A phenylalanine on a loop of elongation factor 1-beta from Candidatus Bathyarchaeota marks the site addressed here, together with a second loop that carries adjacent acidic residues. The binder is a helical minibinder of 82 residues.

Target sequence: MPQIRQTIQMPQMRVPRTIKGGNYMGAILVVYKVFPEDIVQDFEPLKEKVKAILPQSSSVEGWGTEDVAFGLKALLVQVRFPEDKMGIVEEFETSLAKIPGVSQAEAFNIRRTSRD

Starting binder: DSPVARYLRAHRVMGMRYNRAAERVLAGESPADVRREKDKVFQKVAANIRAEVGPDDPELARQFIAGLDELRQAFLAFLARQ

The two are predicted to dock like this:
């Protein structure tokens, strides 16, 4: 079967759907593809930059990498945002795209969770 | 995953890199320094295309590199206008 179903997937690291369910506020889960400006062999410095710009009440739920083609790679990050804060997602996305060493960032997958 | 599918993804990513490079020059970075940086990335990607595609289809590898070079030439044209 074609690769797109198996290899360019979200990180399997963790997307705990109910890990913090006591207070059932809804959440927005977004997976971003973060494209570096150079060919990157070690993503740890970029992960630190991403964590440094997380908004309050938001968290990284998981990390991954994607092999795009021909040595080009992207960092995958899943971020949990509180559902009830206006503009928090847009602020993060603006900051993410401006990280030095990032050429572009884009949302790959967006999900809402409920109090299930 | 076909070579063409991989090329199309690479073409998109390289385009984004050149767009960002242009933004960096407009923000005041040295055009020569940014060009040098992006030429190094271009050469690394071209070398990977030659290694991964070239053994089976050298003409296709040349076509892919030429397609990416069009993006590079558009960036050089932008620099010439600065």
């Amino acid at each position: 079967m074609p690769q797109i179903r198996q290899t360019i997937q979200m990180p399997q690291m963790r997307v705990p759907r109910t890990i913090k369910g006591g207070n059932y506020m809804g959440a927005i889960l977004v997976v971003y593809k973060v494209f570096p400006e150079d060919i990157v062999q070690d993503f740890e410095p970029l992960k630190e930059k991403v964590k440094a710009i997380l908004p309050q009440s938001s968290s990284v739920e998981g990390w991954g990498t994607e092999d795009v083609a021909f040595g080009l790679k992207a960092l995958l990050v899943q971020v949990r945002f509180p559902e009830d804060k206006m503009g928090i997602v847009e602020e993060f996305e603006t900051s993410l795209a401006k990280i030095p060493g990032v050429s572009q960032a884009e949302a790959f997958n967006i999900r809402r969770t409920s109090r299930d | 995953d076909s070579p063409v599918a991989r090329y199309l993804r690479a073409h998109r990513v390289m385009g984004m890199r050149y767009n960002r490079a242009a933004e960096r020059v407009l923000a005041g970075e040295s055009p020569a320094d940014v060009r040098r940086e992006k030429d190094k990335v271009f050469q690394k990607v071209a070398a990977n295309i030659r290694a991964e595609v070239g053994p089976d289809d050298p003409e296709l590898a040349r076509q892919f590199i030429a397609g990416l070079d069009e993006l590079r030439q558009a960036f050089l044209a932008f620099l010439a206008r600065q």

At the start, target F70 is surrounded by R6 and A10 of the binder's first helix and N48, I49, E52 and V53 of its second. Binder R17, R20, R24, K38 and K44 face the target's acidic pair, E37 and D38. Each round makes substitutions in the running best, initially the starting binder, and is compared with it. All structures and outcomes are computational predictions, untested by experiment.

## Round 1: R9N and A10S

R9N and A10S, both in the first helix, weaken predicted binding. Binder R9 hydrogen-bonds to the backbone of target V68, which the shorter asparagine hardly reaches. Serine keeps the alanine's contact with target F70 but brings a hydroxyl to a nonpolar surface. Either change could account for the loss.

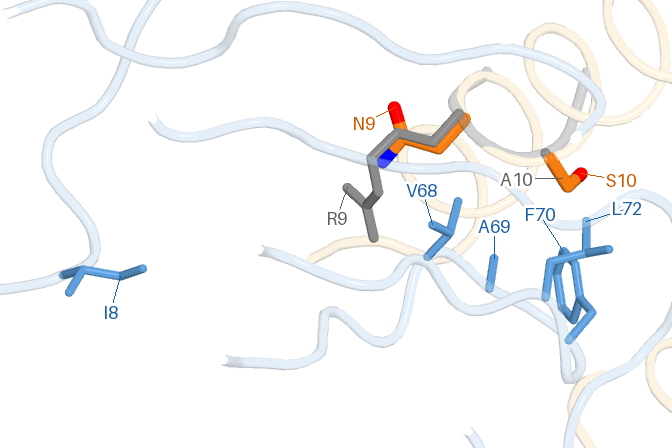
R9N and A10S near target V68, A69 and F70, with old side chains in gray, new ones in orange and target residues in blue. These views use one predicted model apiece and draw its polar contacts as dashes; the discussion ignores those that don't recur across predictions.

## Round 2: D1H and K38R

With D1H at the N-terminus and K38R in the second helix, computed binding goes down sharply. Position 1 loses only a marginal contact with target Q3, and arginine preserves the lysine's hydrogen bond to the backbone of target E37. Binder R9 even gains contacts with target E66, D67 and V68, so the contacts do not explain the drop.

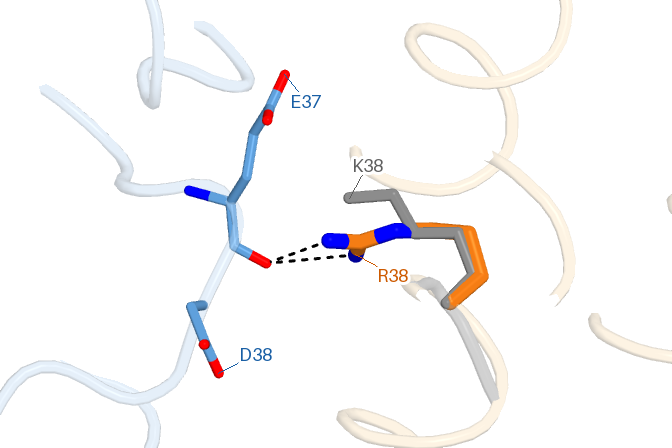
K38R beside target E37 and D38, with the old binder superposed on the new pose.

## Round 3: V45A and E52H

Predicted binding is far weaker after the second-helix substitutions V45A and E52H. In the running best, V45 rests against target L72 and E52 against target F70. The variant cannot be placed reliably, so its contacts are unknown. Alanine may leave a gap, and histidine may fit poorly beside the ring.

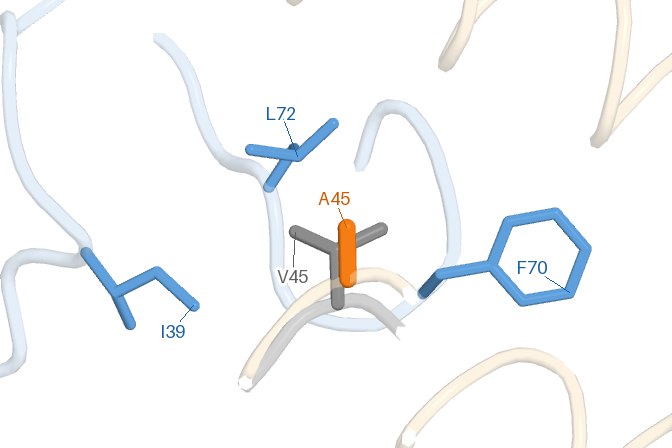
V45A near target I39, F70 and L72, overlaid on the earlier pose.

## Round 4: N19D and R20K

N19D and R20K, neighbours in the first helix, make predicted binding stronger. Position 19 has no lasting target contact in either form. Lysine still lies against target E37 and S103, but gives up the arginine's salt bridge to E37 and bonds to the backbone of target A97 instead of V102. Binder R9 also gains packing against target V68. Lysine may suit this backbone site better, although its effect cannot be separated from that of N19D. Both substitutions are carried forward.

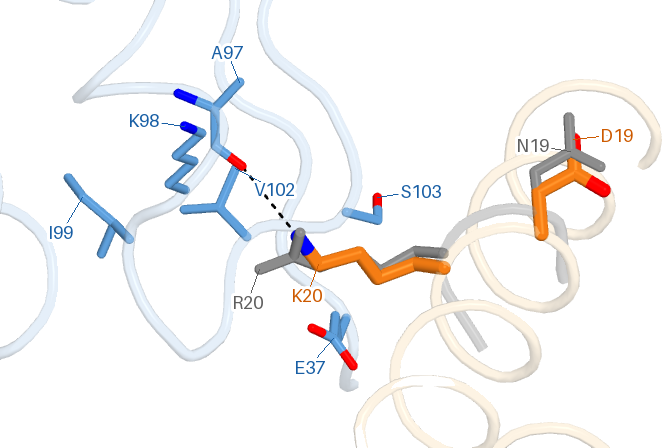
N19D and R20K with target E37, A97, V102 and S103.

## Round 5: A10R and K20E

Computed binding falls steeply when the first helix takes A10R and K20E, and no dependable complex emerges. A long arginine may crowd target F70 where the small alanine fits. Glutamate cannot donate the lysine's hydrogen bond to target A97, and would bring negative charge close to target E37.

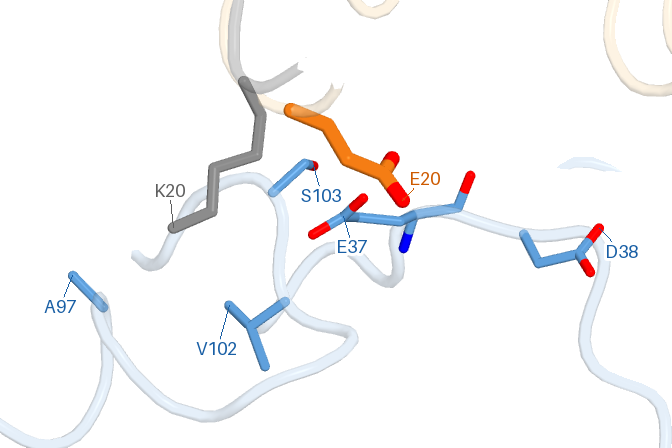
K20E near target E37, A97 and S103, overlaid on the earlier pose.

## Round 6: Y7L and K20F

The first-helix pair Y7L and K20F gives much weaker predicted binding, and the binder's placement becomes uncertain. Binder Y7 only grazes target F70, whereas K20 bonds to the backbone of target A97. Phenylalanine offers neither a donor nor a positive charge to this polar patch, which is a plausible cause, though Y7L may contribute.

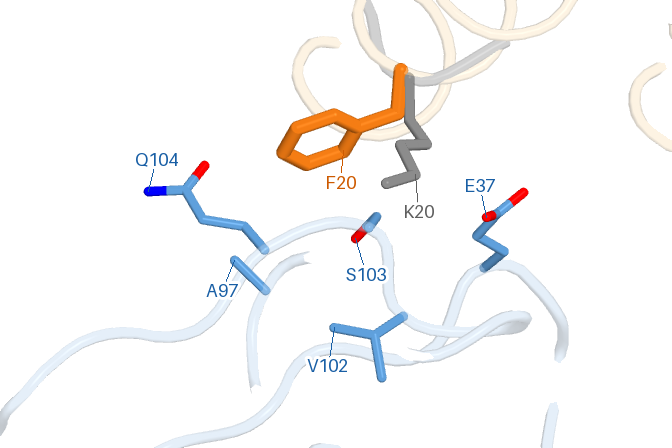
K20F among target E37, A97, S103 and Q104, shown in the earlier pose.

## Round 7: R6Q, R12L and K20R

Combining R6Q, R12L and the reversion K20R in the first helix sends computed binding far down. Glutamine retains contact with target A69 and F70, and R20 recovers its bonds to target E37 and V102. Leucine at position 12, however, loses the salt bridge to target E106 and finds no replacement. That loss is the likeliest cause, and new packing by binder V13 and F64 does not rescue the design.

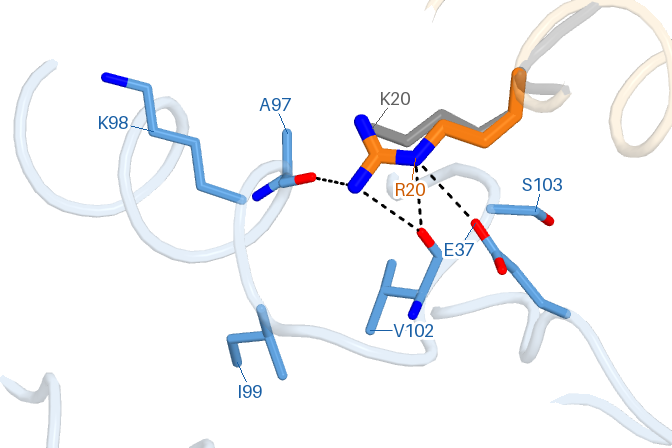
K20R with target E37, A97 and V102, the old binder superposed on the new pose.

## Round 8: K20N and K44N

K20N and K44N, one in each interface helix, leave predicted binding much weaker. Binder N20 hydrogen-bonds to target E37 in place of the A97 backbone. N44 stays against target I39 but lacks the salt bridge to D38. Removing two positive charges beside the acidic loop may be costly, as may the shorter reach at position 20.

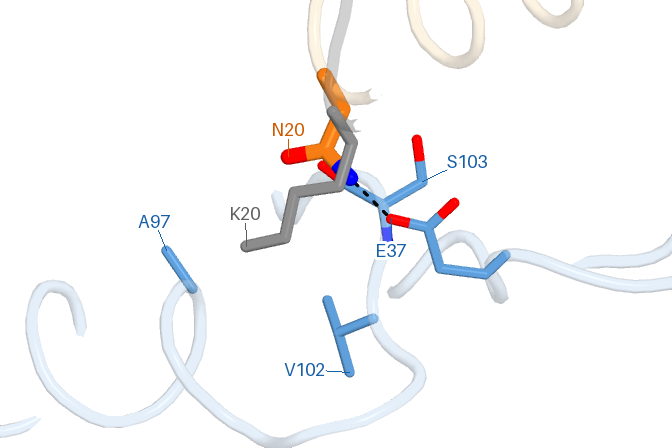
K20N beside target E37, A97 and S103.

## Round 9: Y7F, I49F and E52R

A large fall in computed binding follows Y7F in the first helix with I49F and E52R in the second. All three positions border target F70 in the running best, Y7 only loosely. The variant has no trustworthy pose, so crowding of the ring by the larger residues at 49 and 52 remains an inference.

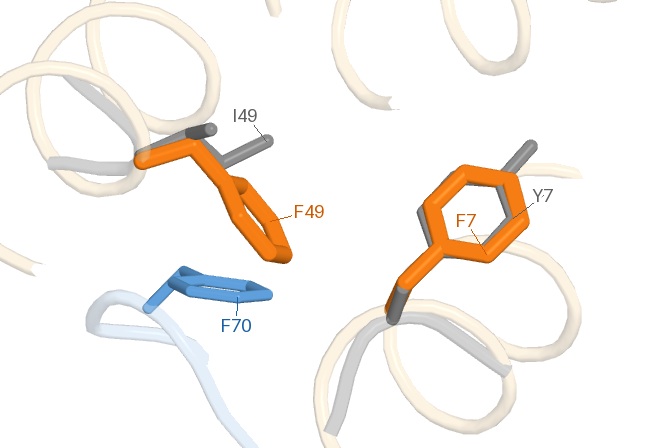
Y7F and I49F around target F70, overlaid on the earlier pose.

## Round 10: R24Y and V41S

Predicted binding is essentially unchanged by R24Y in the first helix and V41S in the second. Tyrosine replaces the salt bridge to target E37 with a hydrogen bond and packing, while serine keeps little of the valine's contact with target D38. Binder R17 and K20 also lose some contact with target E37. Either both positions are tolerant or the effects cancel, and neither substitution is kept.

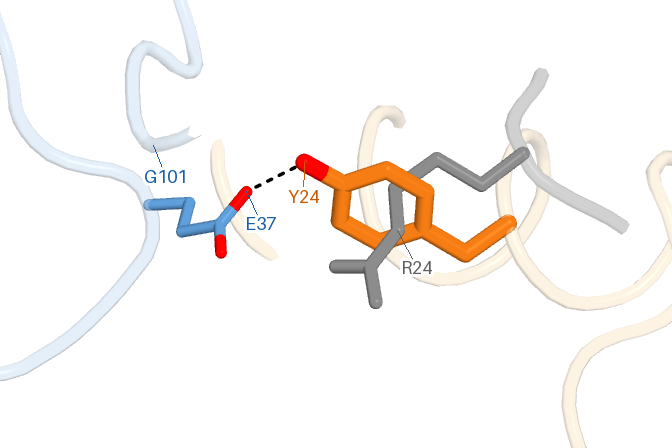
R24Y with target E37 and G101.

## Round 11: Y7I and N48K

Y7I in the first helix and N48K in the second bring computed binding down. Isoleucine meets target F70 more fully than tyrosine does, and binder V13 gains contact with target V68. Lysine still touches target F70 but loses the asparagine's hydrogen bond to its backbone, suggesting that this bond is worth more than the added packing.

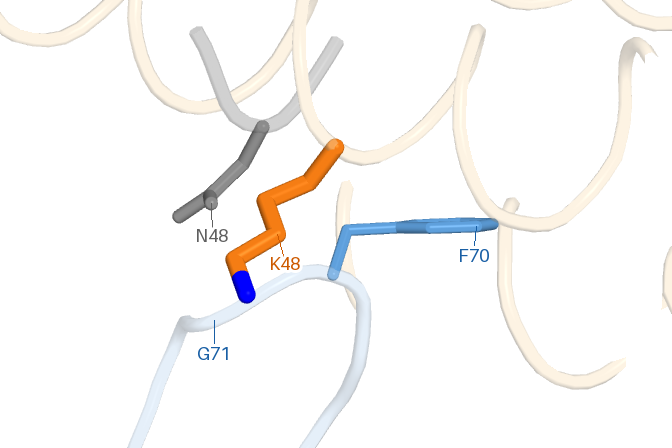
N48K next to target F70 and G71.

## Round 12: R17E and E37S

With R17E in the first helix and E37S in the second, predicted binding is far weaker. Binder R17 hydrogen-bonds to the backbone of target P36, E37 and D38, whereas glutamate merely skims this loop. Serine removes the binder's own E37 from near the like-charged target E37, which should ease repulsion. The charge reversal at position 17 is therefore the more probable cause.

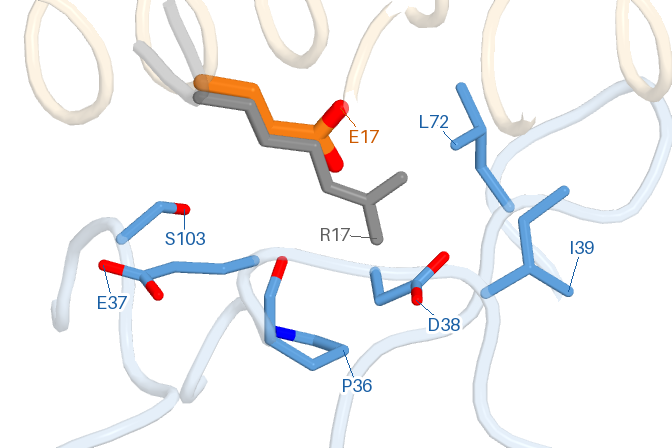
R17E facing target P36, E37 and D38.

## Round 13: K38R and I49D

The second-helix substitutions K38R and I49D lower computed binding greatly, leaving no reliable pose. In the running best, K38 makes both a backbone hydrogen bond and a salt bridge with target E37, and I49 lies against target F70. Aspartate probably suits that nonpolar contact poorly, but K38R also features in the large loss of round 2 and may share responsibility.

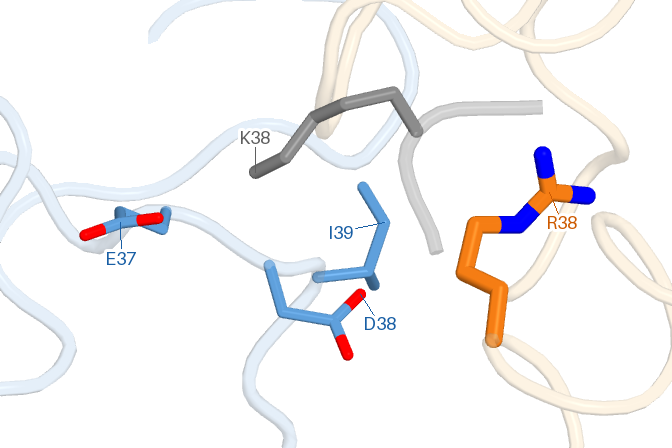
K38R near target E37, D38 and I39, shown in the earlier pose.

## Round 14: R12A, R17E and R24E

Predicted binding becomes much weaker with R12A, R17E and R24E along the first helix. The original arginines engage target E106, the P36 to D38 backbone, and E37, respectively. The variant cannot be positioned with confidence, plausibly because acidic side chains would now face an acidic surface.

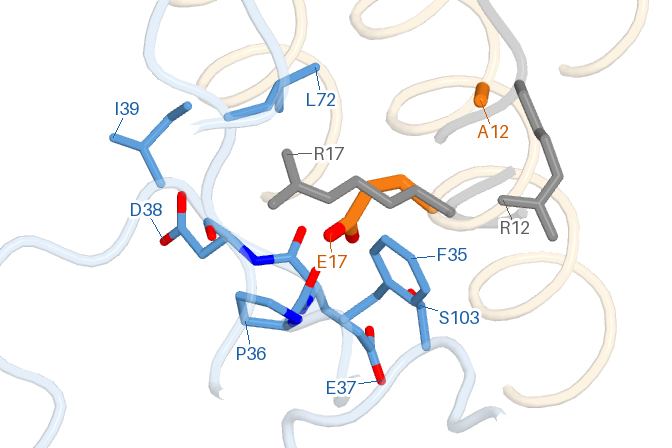
R12A and R17E with target F35, P36, E37 and D38, overlaid on the earlier pose.

## Round 15: R12Y and I49V

Computed binding goes down with R12Y in the first helix and I49V in the second. Tyrosine reaches target E106 through a hydrogen bond in place of a salt bridge, and the smaller valine still contacts target F70. A cost for losing the charge pair would agree with round 7, though reduced packing may add to it.

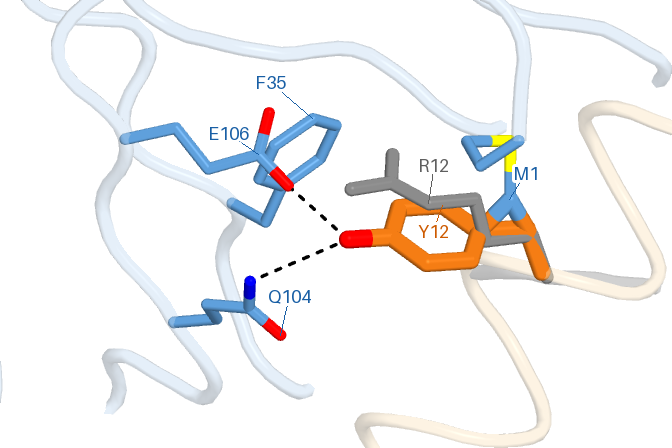
R12Y beside target F35, Q104 and E106.

## Round 16: K38D, V41A and E52L

Together, K38D, V41A and E52L in the second helix weaken predicted binding severely. Aspartate loses the lysine's hold on target E37, and alanine no longer rests on target D38, while leucine maintains contact with target F70. Binder R17 also loses its bonds to the backbone of target P36 and D38. Repulsion from the new aspartate may be loosening the whole grip on the acidic loop.

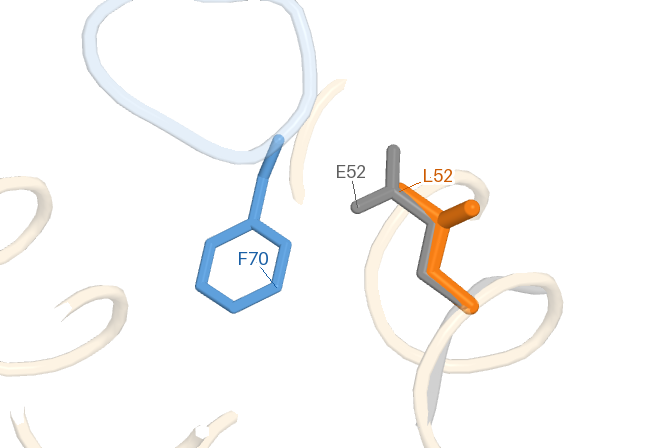
E52L against target F70, with the old binder superposed on the new pose.

## Round 17: R6Q, V13A and K44R

Computed binding goes up with R6Q and V13A in the first helix and K44R in the second. Glutamine keeps contact with target F70 but not A69. Alanine only brushes target F35 and L72, where valine packs, and arginine stays on target I39 without the salt bridge to D38. These changes are losses of contact and do not explain the gain. All three substitutions are carried forward.

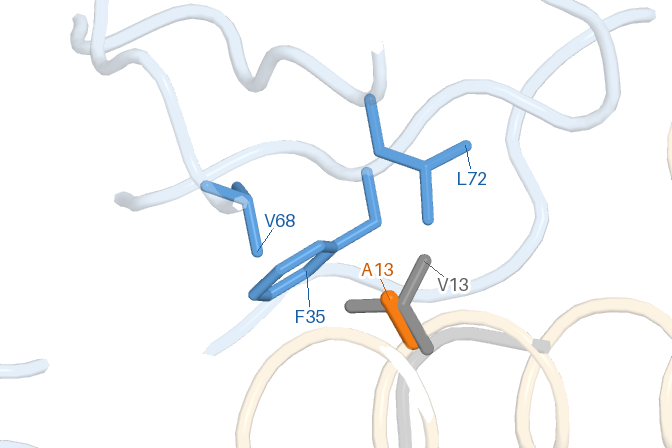
V13A among target F35, V68 and L72.

## The final design

The overall best is the round 17 design, which carries R6Q, V13A, N19D, R20K and K44R. Its predicted binding is far stronger than that of the starting binder, and its interface is modelled with confidence.

Final binder: DSPVAQYLRAHRAMGMRYDKAAERVLAGESPADVRREKDKVFQRVAANIRAEVGPDDPELARQFIAGLDELRQAFLAFLARQ

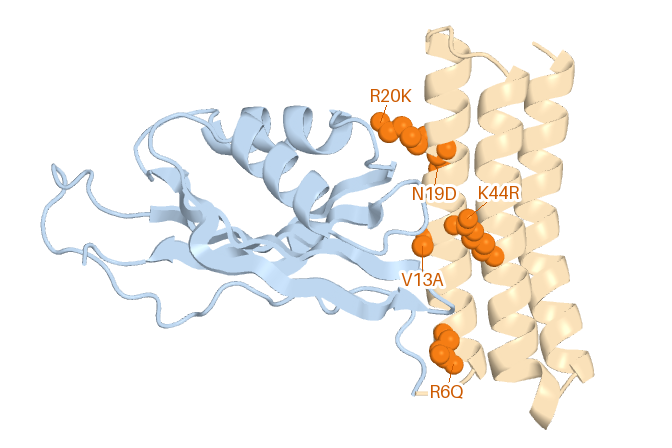
The final complex, with the target in pale blue, the binder in pale orange and side chains that differ from the start as orange spheres.

## What the target wants from a binder

Around target F70 and L72, the predictions favor a close-fitting, largely nonpolar surface: a small A10, hydrophobic M14, V45, I49 and V53, and N48 to bond with the loop backbone. E52 also lies against target F70, and every variant replacing it fares far worse, although always alongside other substitutions.

Opposite the target's acidic residues, the predictions favor positively charged hydrogen-bond donors. Binder R12 pairs with target E106, R17 holds the backbone from P36 to D38, K20 reaches the A97 backbone, and K38 engages target E37. Charge alone seems insufficient, since lysine accompanies better outcomes than arginine at binder positions 20 and 38. Positions 6, 13, 24, 41 and 44 accept some change, and the salt bridges at 24 and 44 appear dispensable in the combinations that fare no worse.

The changes to avoid are acidic residues at binder positions 17, 20 and 38, loss of positive charge at 12 or 20, and added bulk or charge at 10 and 49. Because every round combines substitutions, these preferences for individual positions remain inferences from the predictions.